Q: The target is a DUF411 domain-containing protein from Oceanobacter: MIKRAAFLLIATLAGGQAALAQETLTQKTQAPNTQAQTQEQSDLVVYKDPNCGCCTDWVKHVEQSGLNLDVRMSANMGEVKQFYGISPQLRSCHTAVSAAGYVFEGHVPAKLVQQFLANPPAGGHGLTVPAMPVGSPGMEVGDKFMPYQVLQLNNDGSVEVYASIDKQADQY

The starting minibinder is: NRMERKIDEKVEEEFSEFSEKQREKVREMLRELAKQGLTEEDLEKLVRKVRENIWRSDSALPVKDDDGTWTYIPWSQ

Predicted structure:
């Protein structure tokens, strides 16, 4: 409205649709539910089971890289993963979703989350690290390490390798 | 060996409410990590991480293939 709807005959509104009953408008192509506002204030929304400690450790890893996270507890992570289209063989403990709707499943290294967000591959829907490979970010147990791949999920349902993490040091 | 017996005992104790197929997946993962040298403290941490996280979160579980690569299967499978 304000700016864009000034002469569009739409009602008045301050921050966008936000608070006002302008009749405004345009439609709120922006707003209300958790999508626009929460995503605008947070880089990722992270769904986790209340008792998942490695999920919390992953959140700390990503926050240390400079991203802002909104953590939400869910009693039914299977429904979350089904909603975001993550097939059972590709699932991990937590599910993170960016403001633009990209999905980051599991213990994806923060540098790769940022790399994907900065330059999303064409047709890319997100990244997953299936399961909880020991030594991945949030799953560290001393020097024990399971080499793993970060897989790209595509909008057409295909999956491809995005990166291979062969040594614990390579993921930081 | 002693660590493999401890793995078997811990899996029987901590995963008694799950199926034998699920317990075998956990044993296989822990045995592979034991090849890297696993202390009892490491075993306790690993068992706790797996028990608290995998089935509540609907996570897949890693399995090592004959060629040494890791693949993934659903926890319920």

How does it sit?

A: The structures, like every gain, loss and neutral effect here, are computational estimates rather than measurements. The binder's second and third helices lie against target M132, V134, V141 and K144. The following loop reaches target R91, S92 and C93, and two strands cover target A131 and M146.

Q: The first step pairs two binder loop substitutions, L38Y and S57M. L38 grazes target K144, and S57 hydrogen-bonds to the target C93 backbone. Is this variant predicted to outperform the parent, the best design so far?

A: No, it is predicted to underperform badly. No reliable pose emerges, so contacts cannot explain the drop, and neither substitution can be singled out.

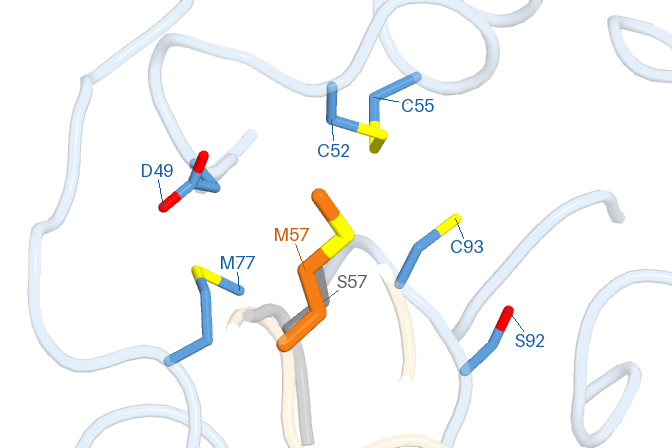
S57M near target C52, S92 and C93, with the old side chain gray, the new one orange and target residues blue. Here and below, any dashes link polar atoms that lie close in one sampled model; the text follows the consensus of the predictions, so the two can differ.

Q: N53, in the third helix, touches target C52, C54 and M132. What is the verdict on N53R: tighter, looser or the same?

A: Looser, by prediction, and without a dependable pose. A long, charged arginine may be hard to fit among these sulfur-bearing side chains.

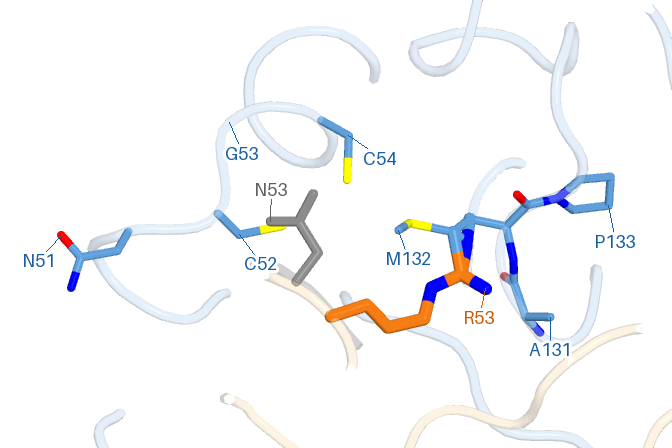
N53R near target C52, C54 and M132.

Q: L61, in the first strand, only brushes target A131. Is binding with L61D stronger or weaker?

A: Neither; it is modelled as about equal. Aspartate finds no lasting partner, the pose shifts, and binder S57 loses its hydrogen bond. Position 61 may be peripheral enough to tolerate a charge.

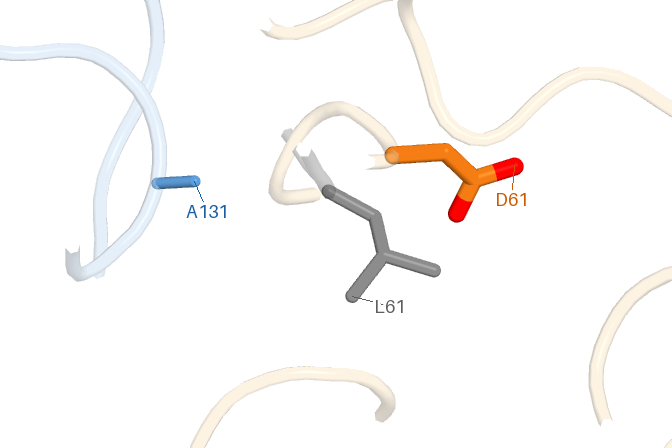
L61D beside target A131.

Q: Would S57W, replacing the serine bonded to target C93, be expected to raise or lower binding?

A: It would likely leave binding unchanged. Tryptophan gives up the hydrogen bond but rests against target D49, C52 and C93, so broader contact may offset the loss.

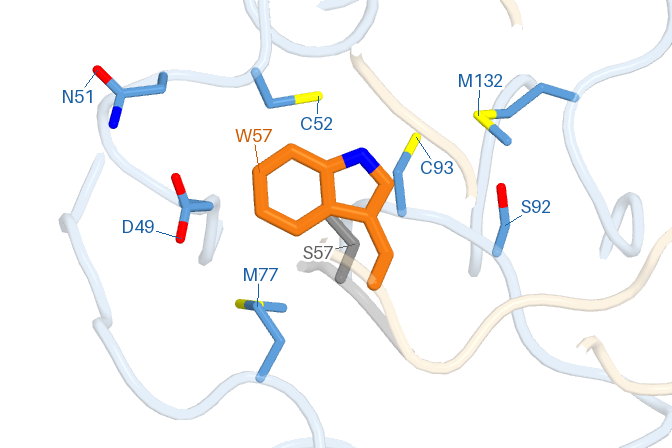
S57W near target D49, C52 and C93.

Q: K49, in the third helix, lies along target M139 and V141. Does K49V send binding up, down or flat?

A: Flat, in the prediction. Valine keeps target M139 but no longer reaches V141, suggesting that this contact is dispensable in this parent.

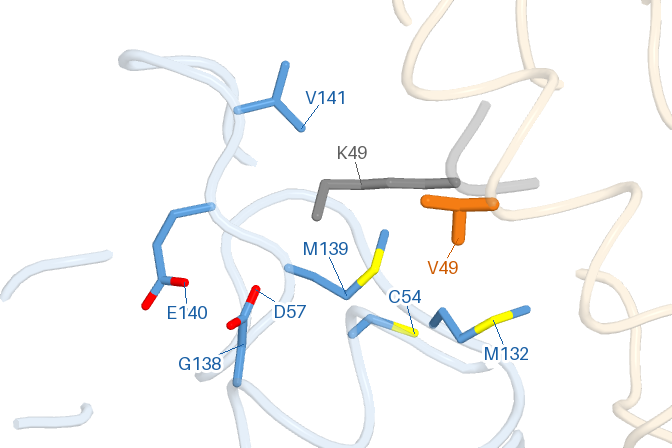
K49V near target M139 and V141.

Q: L33, in the second helix, touches target V134, while S57 bonds to target C93. Is it correct that L33A with S57R outperforms the parent?

A: No, the pair is predicted to underperform, and its placement is uncertain. Shrinking the leucine could cost nonpolar contact, but the arginine could also be responsible.

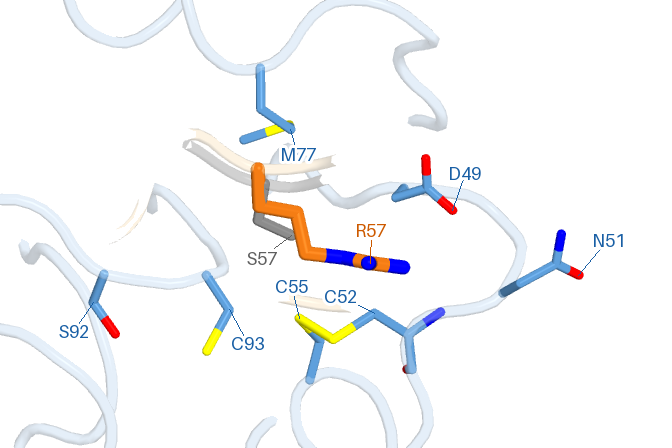
S57R near target D49, C52 and C93.

Q: Q36, in the second helix, hydrogen-bonds to the target backbone at F145, as S57 does at C93. What is the verdict on Q36L with S57K?

A: The same predicted binding. Both bonds disappear; leucine leans on target K144, and lysine has no stable partner. A new bond from binder D58 to the target G78 backbone may help compensate.

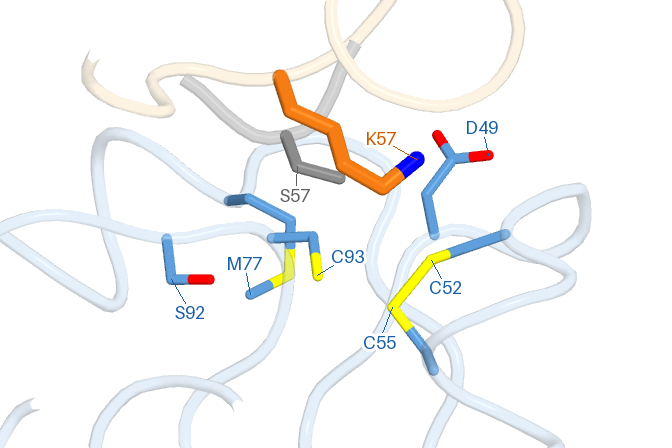
S57K near target D49, S92 and C93.

Q: S59, in the loop, rests on target S92. Stronger or weaker with S59G?

A: About equal, as computed. Glycine only skims target R91 and S92, so the serine side chain seems to add little at this stage.

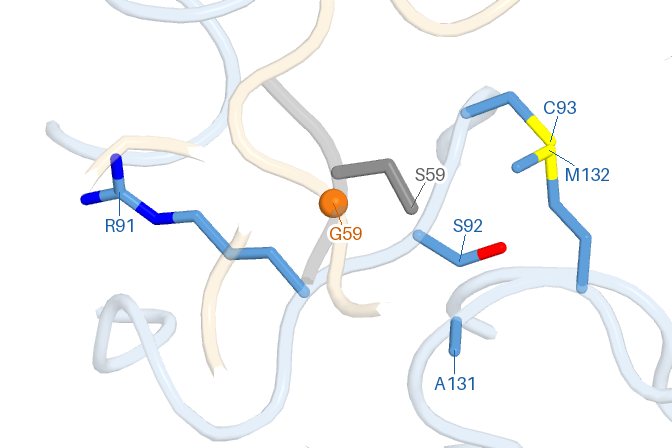
S59G near target R91 and S92.

Q: Would S59D, at that same contact with target S92, raise or lower expected binding?

A: Probably neither. Aspartate lightly touches target S92 and C93. Binder S57 loses target C93 while binder M29 gains target M146, possibly an even trade.

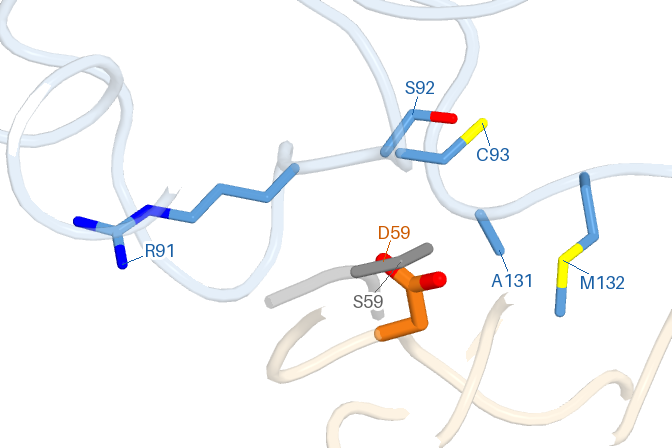
S59D near target S92 and C93.

Q: A60, in the first strand, touches target Q89 and pairs backbone to backbone with target R91. Up, down or flat for A60N?

A: Predicted binding goes up, and this becomes the parent. Asparagine hydrogen-bonds to the target backbone at P88 and R91 and touches Q89 and A131. Its amide probably helps by satisfying backbone groups that a methyl cannot. Elsewhere, binder K49 gains a salt bridge to target D57, while binder P74 leaves target P88.

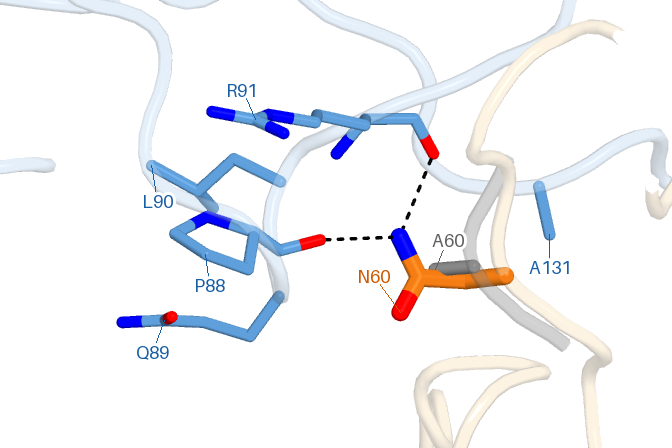
A60N near target P88, Q89, R91 and A131.

Q: Binder N53 now bonds to the target G53 backbone, besides touching C52, C54 and M132. Does N53L outperform this parent?

A: No, the prediction puts them on par. Leucine retains only target M132. Binder R56 picks up target N51 and C52, which may balance the losses.

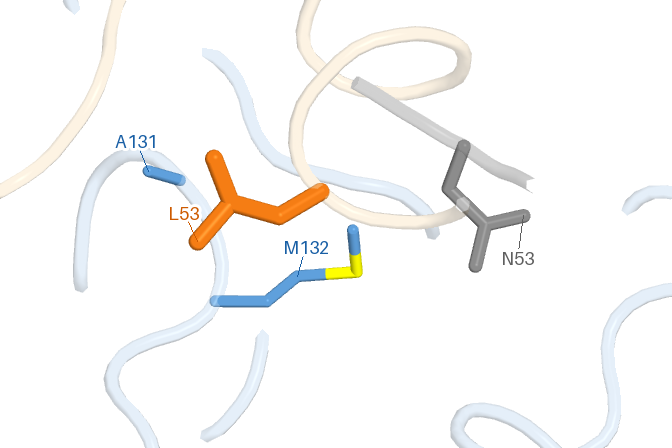
N53L near target A131 and M132, with the old binder laid onto the new pose.

Q: Binder L33 sits against target V134, and L61 grazes target A131. Tighter, looser or the same for L33M with L61I?

A: Much tighter, as modelled, and both are carried forward. Methionine spans target V134 and K144, while isoleucine just brushes target A131 and M132. Binder E52 gains hydrogen bonds to the target backbone at G53 and C54, although binder N53 and S57 lose their bonds to the backbone. Methionine's flexible reach may help, but neither substitution is tested alone.

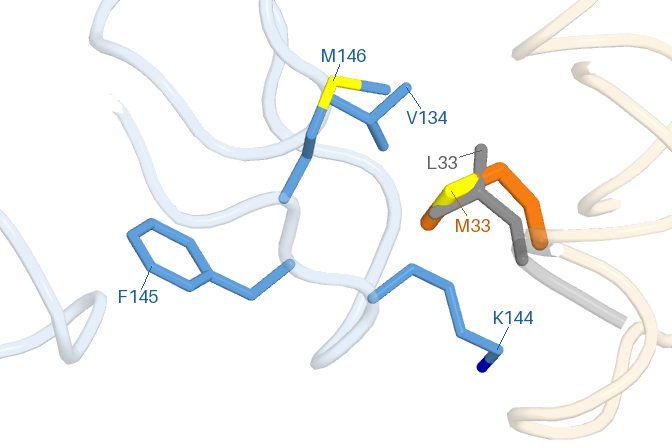
L33M near target V134, K144 and M146.

Q: Binder S59 still rests on target S92. Is S59E stronger or weaker?

A: Far weaker, by prediction. Glutamate contacts target C93 instead, and binder E52 loses its new bonds. Since aspartate is tolerated in the starting design, charge alone is an unlikely cause; the extra length or the changed parent may matter.

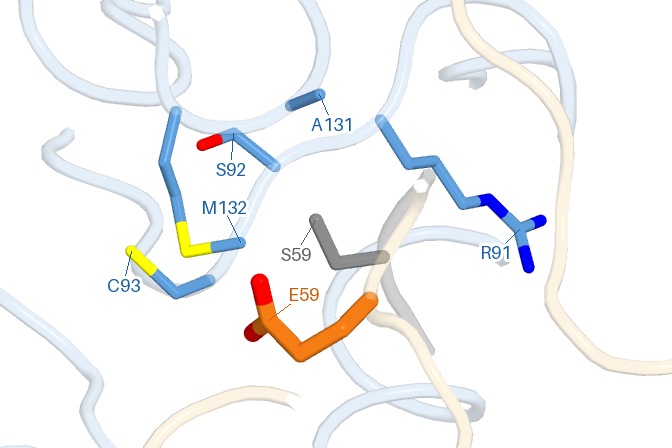
S59E near target R91, S92 and C93.

Q: In the third helix, K49 forms a salt bridge with target D57, bonds to the G138 backbone and touches M139 and V141. Binder E52 bonds to target G53 and C54. Would K49R with E52R raise or lower binding?

A: The pair is expected to lower it sharply. R49 keeps the lysine's partners except target V141, whereas R52 loses the backbone bonds and merely grazes target N51. That suggests the charge reversal at 52 is costly, though the two effects cannot be separated.

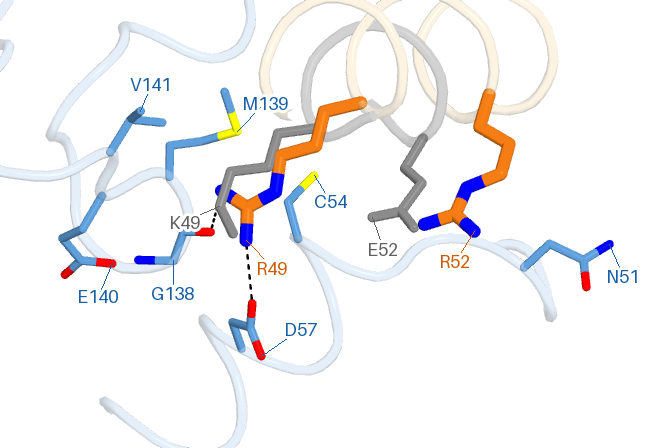
K49R and E52R near target N51, C54, D57 and M139.

Q: Binder S57 touches target C93, and Y72, in the second strand, covers target P130 and A131. Up, down or flat for S57H with Y72F?

A: Down, in the computed result. Both keep their partners, with histidine adding target D49 and C52 and phenylalanine adding target P133. The contacts do not explain the decline.

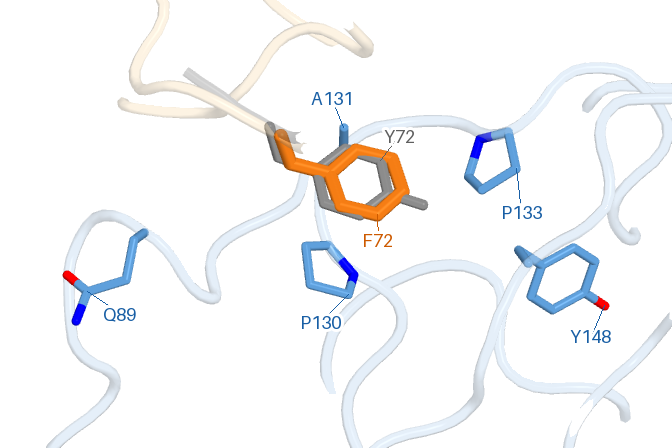
Y72F near target P130, A131 and P133.

Q: D58, in the loop, touches target G78 and forms a salt bridge with target R91. Does D58M outperform the parent?

A: No, it is predicted to fall far short. Methionine makes only glancing contact with either residue. Losing the negative charge opposite the arginine is the likely cost.

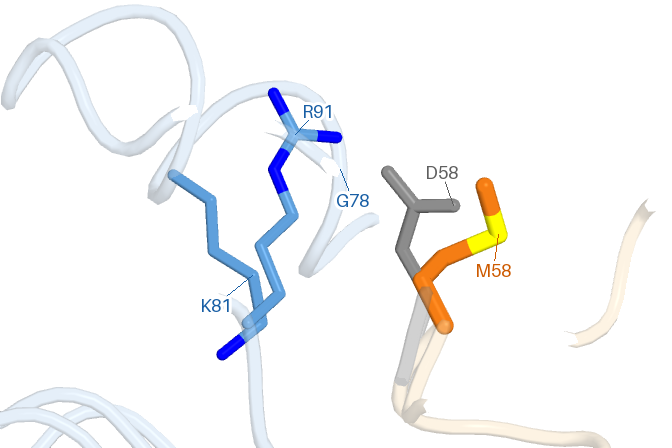
D58M near target G78, K81 and R91.

Q: R56, in the same loop, now has a salt bridge to target D49. What is the verdict on R56K?

A: Looser, as modelled. Lysine keeps the charge but loses the bridge, scarcely reaching target D49 and M77. Arginine's longer reach and broad, hydrogen-bonding tip probably suit this gap better.

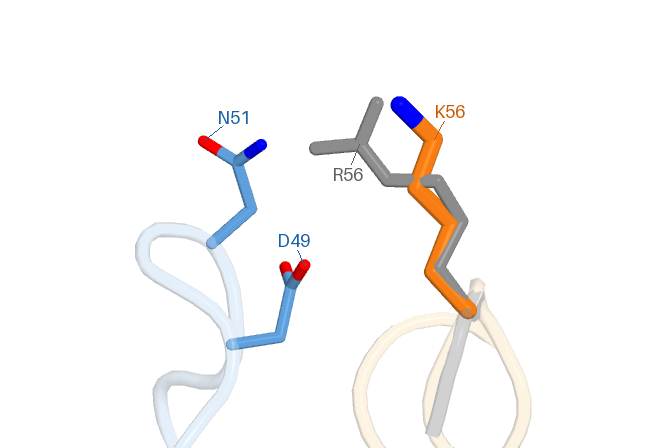
R56K near target D49 and N51.

Q: Binder N53 currently touches target C54, C93 and M132 and hydrogen-bonds to target H107. Stronger or weaker with N53A?

A: Stronger, by prediction, and it is kept. Alanine stays against target C93 and M132 without the hydrogen bond, and binder R56 gains target A75. A small nonpolar group may fit best here, consistent with leucine being neutral and arginine unfavorable in earlier parents.

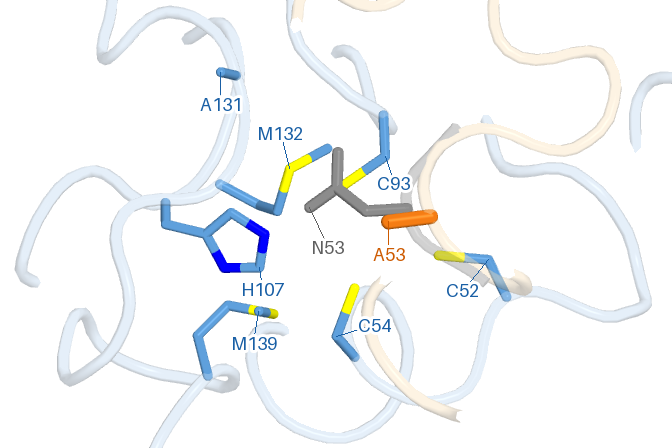
N53A near target C93, H107 and M132.

Q: Which design comes out best overall?

A: The one carrying L33M, N53A, A60N and L61I. Its interface is confidently modelled, and it is predicted to bind far better than the start.

Its sequence is: NRMERKIDEKVEEEFSEFSEKQREKVREMLREMAKQGLTEEDLEKLVRKVREAIWRSDSNIPVKDDDGTWTYIPWSQ

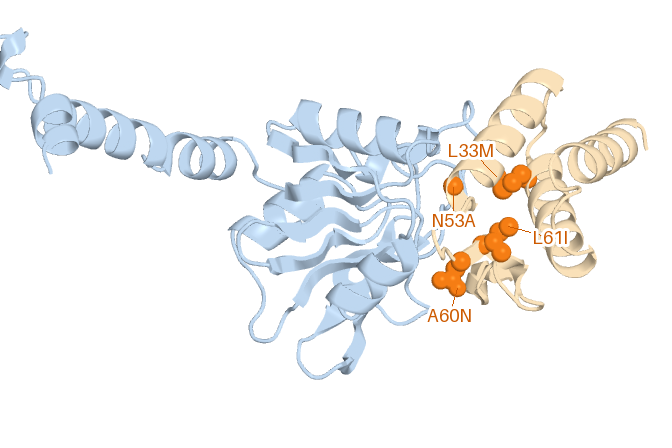
The whole final complex, with the target pale blue, the binder pale orange and side chains that differ from the start as orange spheres.

Q: What does this target want from a binder?

A: The predictions favor a binder loop with matched charges: arginine at 56 facing target D49, and aspartate at 58 facing target R91. They also favor side chains that hydrogen-bond to the target backbone, notably asparagine at 60 and, less certainly, glutamate at 52. Alanine does best of the residues tried at 53, against target C93 and M132. Methionine at 33 and isoleucine at 61 are favored as a pair.

Around these, the modelled interface uses nonpolar binder residues, with L46 on target V134 and V141, P62 and W70 on target M146, and the Y72 ring on target P130 and A131. Binder D42 and K49 add salt bridges to target K144 and D57, respectively. No step shows that any one of these is required.

The predictions argue against arginine at 53, lysine at 56, methionine at 58 and glutamate at 59, and against arginines at 49 and 52 together. No variant with a larger residue at 57 improves on its parent, even when it touches more of the target.